Reading a nanobody interface one mutant at a time

A glutamate projecting from a helix was the most distinctive residue of this site, because both the framework and the loops of the starting nanobody reached it. Beside that helix ran a threonine-rich strand. The target was a helix-turn-helix DNA binding domain protein from Caudoviricetes, possibly one domain of it. All structures and changes in binding described here were predicted, and none was measured.

Target sequence: MKDTAPARARTTRTTELTTTRSLTLGDLGAFVRECEGEGWTPDASVTFHQQHGDRPGELSTYSLRVSETR

Starting nanobody (VHH): QVQLVESGGGSVQAGGSLRLSCAASGNTYLLERMGWFRQGPGKEREGVASIIIGDGSTYYTDSVKGRFTISQDNAKNTIYLQMNSLKPEDTAMYFCAGKLKFTLRTNGKERSDYWGRGTQVTVSS

In silico complex, binder last:
């Protein structure tokens, strides 16, 4: 008989900071402090992303993210 | 995380003065602007005054200009609202709020500000 129990869905945990200004060392420090308060460990990988503005006068966005899939 | 704690509320007769304080603690580097909102009986919450932490620029709603002064003590991570020439229409719950320098998002839930629990100000005629 085939087991029909539903598979457990994977979840992705993320914490992300987004801003329209260039990131500073202070911003990085604040992001680390926030992540520590949420239980992230020092081994967590951080990714950086920049989304360029499409229209005249539209600012770029800058993001820092930690994520894991469980 | 940032915690905001208000103090200094109370009762006063019209024409009197009160000074509110709001102390910020925790990850206070996150804060770009702090300020005061109020909600009177049967009214919607409205902005009262704010200050940009970095350069000290201040903003006031028209009904309080010349009577209220917002200031900051960065060493204490605290802002103040000096309220002079108080009127009965200033009666409200006063809330401290802090706006973040950037948007934080945890598992899709966005956060861009923090709020205190509020302190009551009552002005009797």
């Amino acid at each position: 008989m085939k087991d029909t129990a539903p598979a457990r869905a994977r979840t992705t945990r993320t914490t992300e900071l987004t801003t329209t200004r260039s990131l500073t060392l202070g911003d990085l420090g604040a992001f680390v402090r926030e992540c520590e308060g949420e239980g992230w460990t020092p081994d967590a990988s951080v990714t950086f992303h920049q989304q360029h503005g499409d229209r005249p006068g539209e600012l770029s966005t800058y993001s820092l993210r930690v994520s894991e899939t469980r | 995380q940032v915690q905001l704690v208000e103090s200094g509320g109370g009762s006063v007769q019209a024409g009197g003065s009160l000074r509110l304080s709001c102390a910020a603690s925790g990850n206070t580097y996150l804060l770009e602007r702090m300020g005061w909102f109020r909600q009177g009986p049967g009214k919607e919450r409205e902005g009262v005054a704010s200050i940009i932490i970095g350069d000290g620029s201040t903003y006031y709603t028209d009904s309080v200009k010349g009577r209220f002064t917002i200031s900051q003590d960065n060493a204490k991570n605290t802002i103040y609202l000096q309220m002079n020439s108080l009127k009965p229409e200033d009666t409200a719950m006063y809330f401290c709020a802090g706006k973040l320098k950037f948007t934080l998002r945890t598992n899709g839930k966005e956060r861009s500000d923090y709020w205190g629990r509020g302190t009551q100000v009552t002005v009797s005629s």

Residues were numbered sequentially along each chain, without an antibody scheme. The glutamate was the target's E34, hydrogen-bonded to the binder's Q1, N27 and Y114. The binder's CDR1 lay against the helix, while CDR3 paired its backbone with the strand at target T14, E16 and T18. Each mutant was built on the running best and compared with it.

The first mutant was T106S, in CDR3, where the threonine rested against target E38 and hydrogen-bonded to it. The variant showed essentially unchanged predicted binding and was not kept. Serine bonded to target T15 and E38, although binder R105 lost its salt bridge to target E16. The threonine's methyl group apparently contributed little.

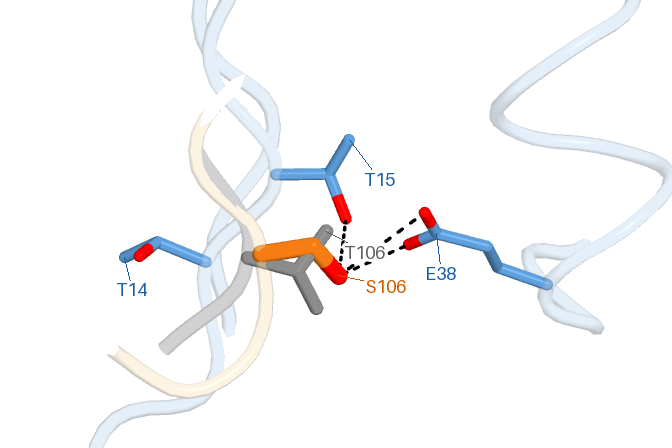
T106S near target T14, T15 and E38, with the old side chain gray, the new one orange and target residues blue. Only one of the repeated predictions is pictured each time, with dashes for its possible hydrogen bonds; the description keeps to bonds found in a majority of the models.

Next came Y29Q/L30K/K101W. In CDR1, Y29 hydrogen-bonded to target T24 and covered G26, D27 and A30, while L30 also met A30. In CDR3, K101 only grazed target T19 and R21. Set against the running best, the mutant's predicted binding was far inferior. No reliable bound structure emerged, so the contacts offered no explanation and no single substitution could be blamed.

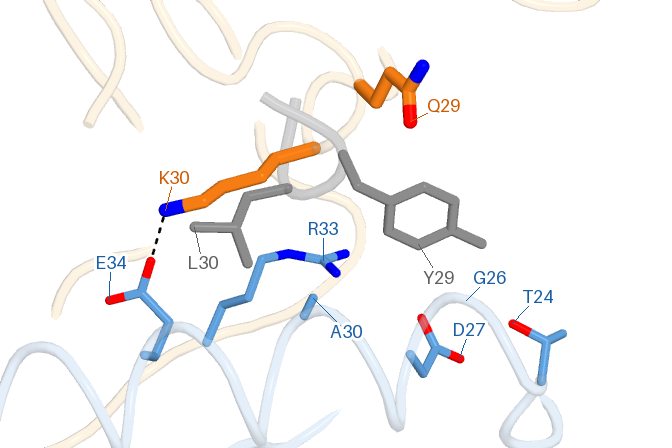
Y29Q/L30K beside target T24, G26, D27, A30, R33 and E34.

Y29T/L104A/R111K changed the same tyrosine along with CDR3's L104, which lay against target L17 and E34, and R111, which had no lasting contact. With these in place, predicted binding fell. Threonine 29 hydrogen-bonded to target R33, alanine 104 scarcely reached the strand, and lysine 111 stayed unengaged. Shrinking two large side chains probably cost buried surface, though their shares were not separated.

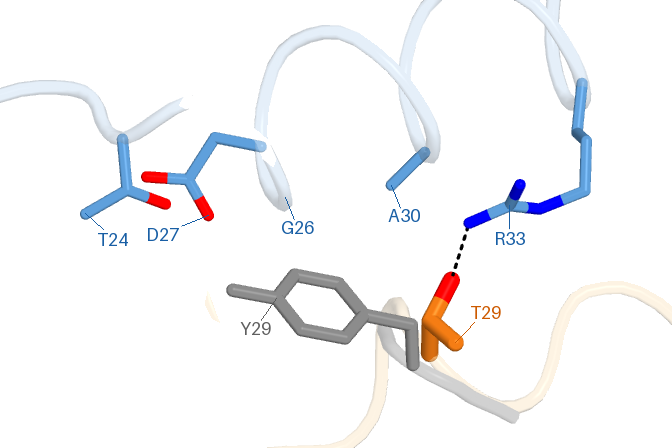
Y29T beside target T24, G26, D27, A30 and R33.

T106Y returned to the threonine that touched target E38. The predicted verdict was greatly improved binding, and this became the running best. Tyrosine lay across target T15 and E38 and hydrogen-bonded to E34. Binder Q1 also gained a bond to E38, while CDR1 lost some contacts. The ring seemed to bridge strand and helix, placing its hydroxyl where neither threonine nor serine had reached.

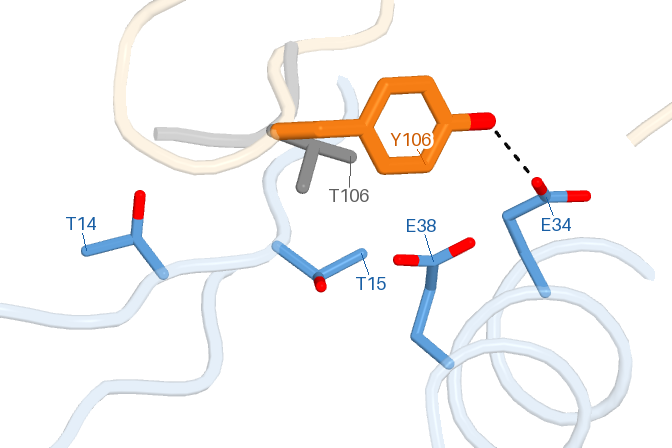
T106Y among target T14, T15, E34 and E38.

In Y29L/F102Y, the outgoing Y29 covered target G26, D27 and A30 and now hydrogen-bonded to D27. CDR3's F102 lay over target L17, T19, R21 and D27. Computed binding improved over the running best, and both substitutions were carried forward. Leucine settled against target A30 and R33, while tyrosine 102 met L17, T19, D27 and A30 and hydrogen-bonded to D27. The new hydroxyl may have taken over the old one's job, but neither substitution was tested alone.

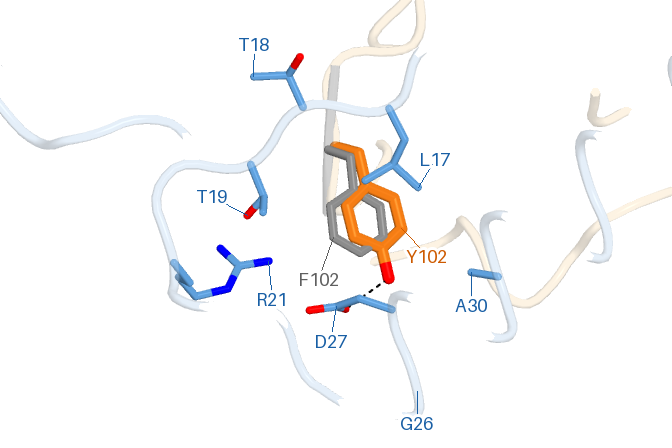
F102Y among target L17, T19, R21, D27 and A30.

T103V altered a CDR3 residue that paired with target T18 through backbone atoms. The variant showed about the same predicted binding and was not kept. Valine preserved the pairing, as one would expect of another beta-branched residue suited to a strand. The threonine's hydroxyl appeared dispensable.

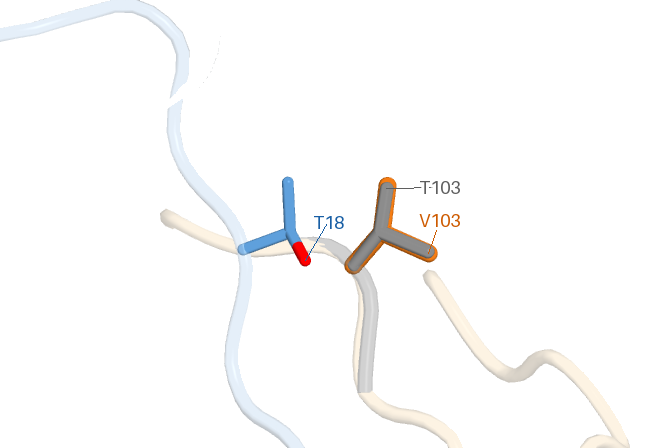
T103V opposite target T18.

T103V/L104M/D113G repeated that substitution and added two more in CDR3. L104 touched target L17 and E34, whereas D113 had no persistent partner. Compared with the running best, predicted binding was superior, and all three were carried forward. Valine kept its backbone pairing, methionine touched L17 and glycine stayed clear. Binder N27 and N107 gained contact with target E34 and R13, respectively. Since T103V alone had been neutral, the other two probably mattered. Removing an aspartate might help near acidic target residues, but the contacts did not establish a cause.

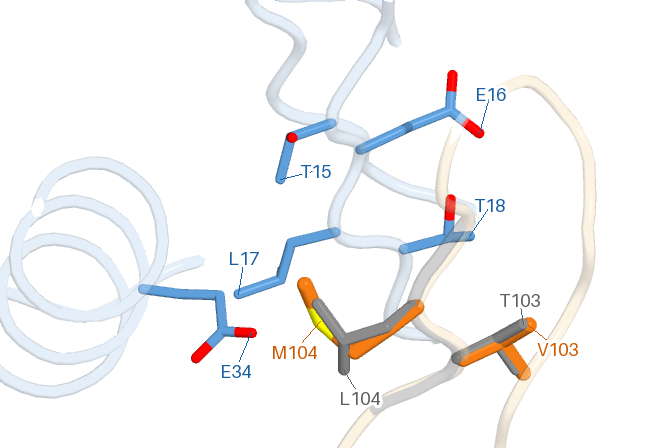
L104M and T103V near target T15, E16, L17, T18 and E34.

T28R replaced a CDR1 threonine that made no regular contact with the target. With arginine in place, predicted binding stayed level, and the running best stood. The arginine found no partner either, suggesting that an added positive charge did little from this position.

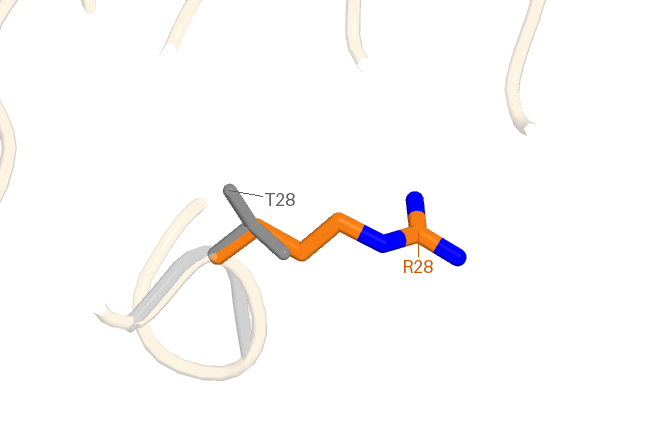
T28R, with no target residue close enough to be drawn.

N27K changed the neighbouring asparagine, which hydrogen-bonded to the backbone of target A30 and to E34, and leaned against R33 and E34. The predicted verdict was sharply reduced binding. Lysine formed salt bridges with target E34 and E38, but the bond to A30 disappeared, as did binder Q1's backbone bond to E34. Exposed salt bridges often repay little, and these apparently could not replace a short amide fitted closely to the helix.

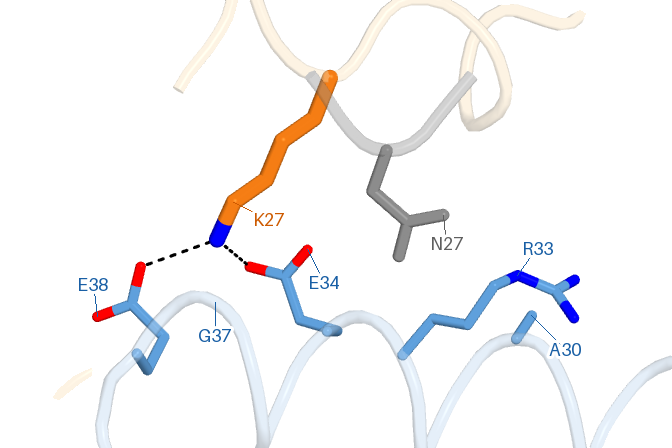
N27K beside target A30, R33, E34, G37 and E38.

N27D/Y102A paired another change to that asparagine with removal of the ring that covered target L17, D27 and A30 and bonded to D27. Predicted binding deteriorated greatly versus the running best. The binder's new aspartate formed a salt bridge with target R33 but sat near the like-charged E34. Alanine 102 retained only L17. Charge repulsion and lost surface were both plausible causes.

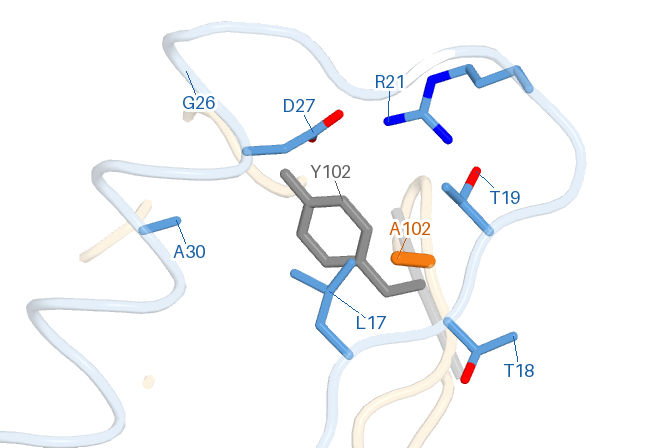
Y102A among target L17, T19, R21, D27 and A30.

Y106V replaced the tyrosine that spanned target T15, E34 and E38 and hydrogen-bonded to E34. The variant showed reduced predicted binding. Valine touched only E38, and CDR1 lost some contact with the helix. A short hydrophobic side chain was probably unable to cover the same gap, and it had no hydrogen bond to offer.

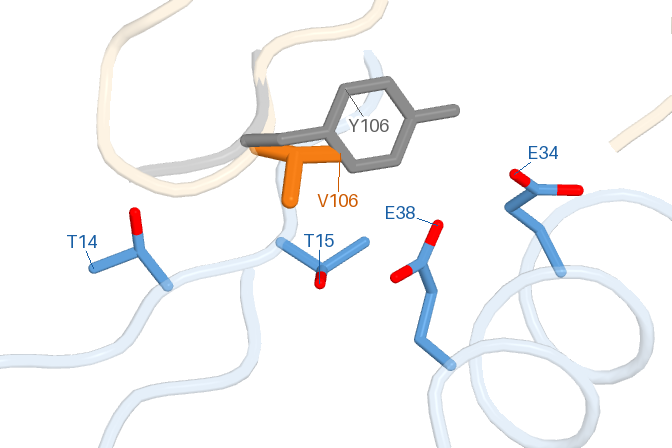
Y106V among target T14, T15, E34 and E38.

N27Y/L29F/E32R lay wholly in CDR1. N27 bonded to target A30 and E34, L29 rested against A30 and R33, and E32 just brushed R21. Measured against the running best by prediction alone, binding was far inferior. Tyrosine 27 touched only target R33, and the other two new residues held no contact. The rings may have kept the loop from seating as before, although the charge reversal could also have contributed.

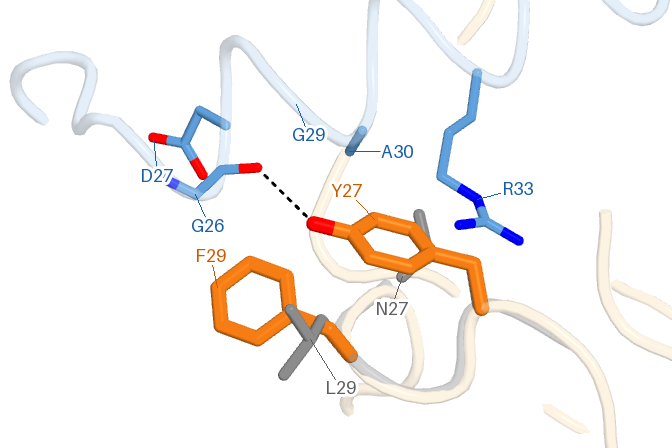
N27Y/L29F near target G26, D27, A30 and R33, with the old binder laid onto the new pose.

G26P/Y102Q/Y106S changed the binder's G26, whose backbone bonded to target R33, together with Y102 at target L17, D27 and A30 and Y106 at T15, E34 and E38. With these in place, predicted binding fell steeply. The complex could not be modelled with confidence. Proline restricts the backbone and lacks an amide hydrogen, and both rings were gone, but any explanation remained conjecture.

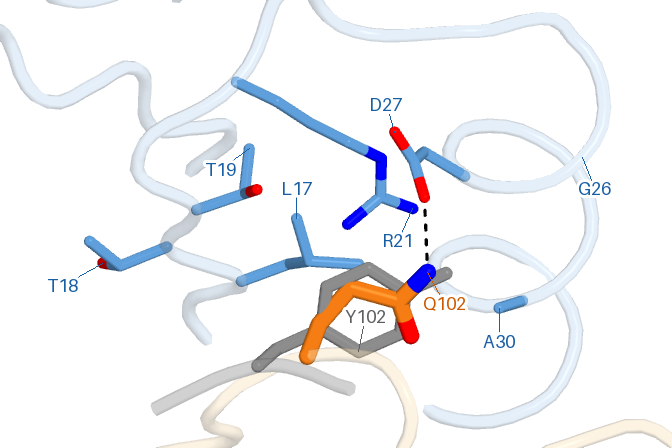
Y102Q near target L17, T19, R21, D27 and A30.

L29T/Y106T put threonines in place of the leucine at target A30 and R33 and the tyrosine at T15, E34 and E38. The computed verdict was much reduced binding. The threonines hydrogen-bonded to target R33 and E38, respectively, and binder R111 gained salt bridges to E34 and E38. These polar contacts seemed a poor exchange for the coverage lost. The result agreed with the earlier advantage of tyrosine over threonine at 106.

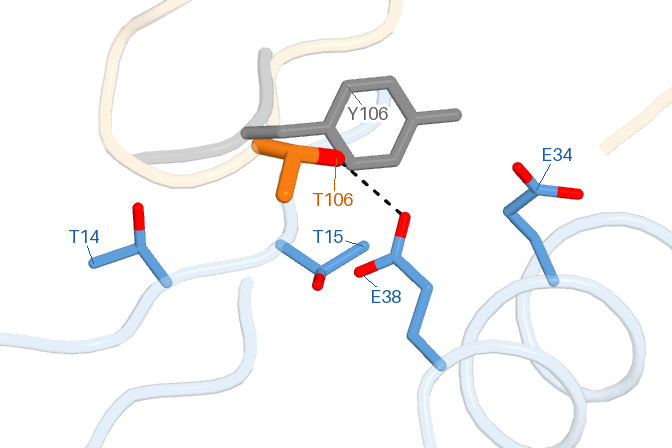
Y106T among target T14, T15, E34 and E38.

Y102W/R105Q altered the tyrosine bonded to target D27 and CDR3's R105, which made a backbone pairing and a salt bridge with target E16 and a hydrogen bond to T18. Predicted binding dropped far below the running best. Tryptophan covered target L17, T19, D27 and A30 without bonding to D27. Glutamine kept the backbone pairing and bonded to target T14, but lost the salt bridge and the T18 bond. Either side chain's missing polar contacts could have mattered.

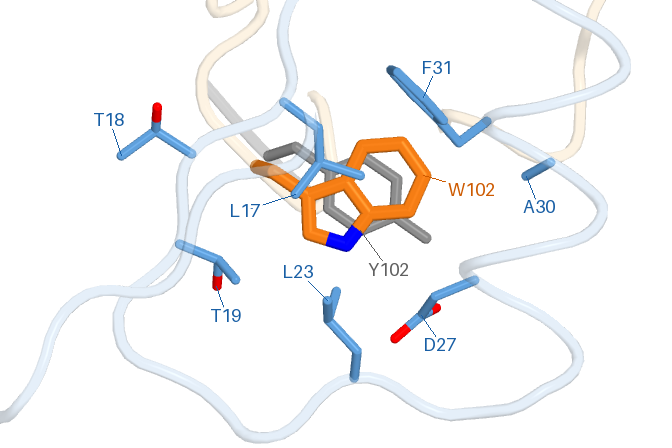
Y102W among target L17, T19, L23, D27, A30 and F31.

Y106N put a small amide where the tyrosine met target T15, E34 and E38. The variant showed weaker predicted binding. Asparagine hydrogen-bonded to T15 but left both glutamates untouched, and binder N107 lost contact with target R13. Taken with the valine result, this suggested that neither polarity nor hydrophobicity sufficed without reach.

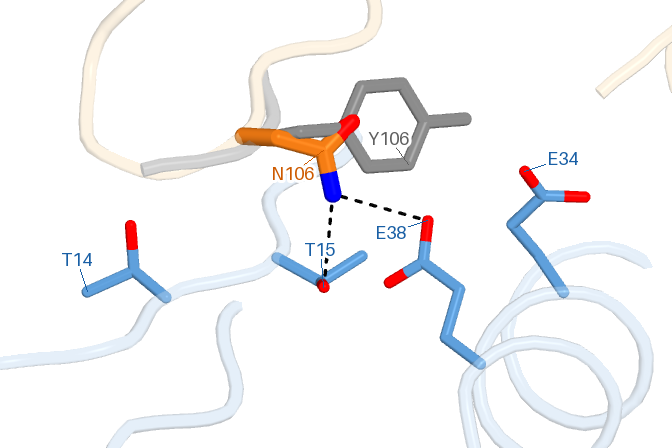
Y106N among target T14, T15, E34 and E38.

Y102L/M104I/Y106S replaced the tyrosines bonded to target D27 and E34, and the methionine between them that touched L17. Set beside the running best, its predicted binding was far inferior. Leucine still covered target L17, T19 and D27, isoleucine kept L17, and serine bonded to E38. Both tyrosine hydrogen bonds were gone, however, and binder L29 lost its helix contacts. The tyrosines were the likelier cause, though isoleucine was never tested alone.

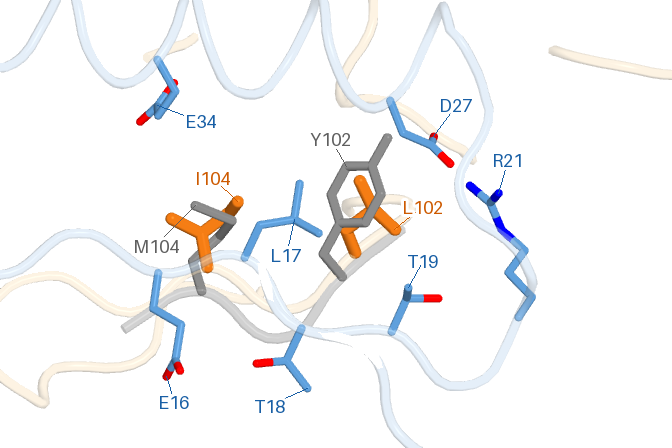
Y102L/M104I near target E16, L17, T19, D27 and E34.

Y102H/R105K/Y106H exchanged those same tyrosines for smaller rings and changed the arginine that engaged target E16 and T18. With these in place, predicted binding fell heavily. Histidine 102 bonded to target T19 and D27 but missed A30, and histidine 106 bonded to T15 and touched E38 but missed E34. Lysine kept the backbone pairing without the salt bridge. Similar chemistry with shorter reach appeared insufficient, at least in combination.

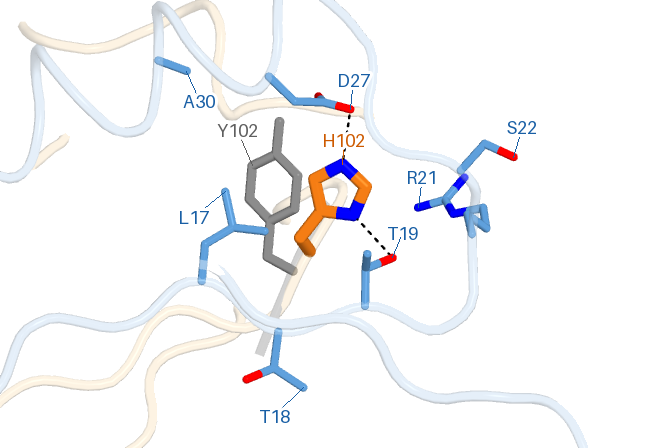
Y102H among target L17, T19, R21, D27 and A30.

The overall best was therefore the design from the seventh mutant, carrying Y29L/F102Y/T103V/L104M/T106Y/D113G. It had a confidently modelled interface and was predicted to bind far better than the start.

Final nanobody: QVQLVESGGGSVQAGGSLRLSCAASGNTLLLERMGWFRQGPGKEREGVASIIIGDGSTYYTDSVKGRFTISQDNAKNTIYLQMNSLKPEDTAMYFCAGKLKYVMRYNGKERSGYWGRGTQVTVSS

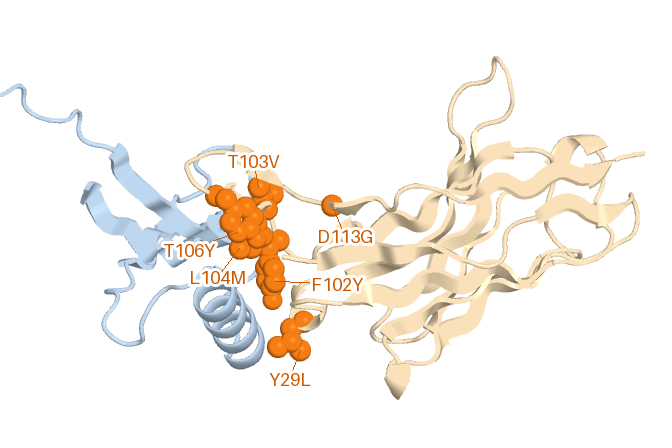
The final complex, with the target pale blue, the binder pale orange and side chains that differ from the start as orange spheres.

The predictions favored a binder that held strand and helix together. CDR3 positions 103, 105 and 107 paired their backbones with target T18, E16 and T14. The clearest side-chain preference was tyrosine at 106, covering target T15 and E38 and bonding to E34. With less direct evidence, they favored tyrosine at 102 for target L17, A30 and D27, a sizeable hydrophobic residue at 104 for L17, and arginine at 105 for E16. In CDR1, a small neutral amide at 27 and leucine at 29 suited the helix around target A30, R33 and E34. Position 103 accepted threonine or valine, and 28 accepted threonine or arginine.

The changes to avoid, on these predictions, were smaller residues at 106, lysine at 27, and probably other charged or bulky residues at 27 or departures from tyrosine at 102. Despite the target's exposed glutamates, new salt bridges did not rescue mutants that had given up the close fit of these side chains.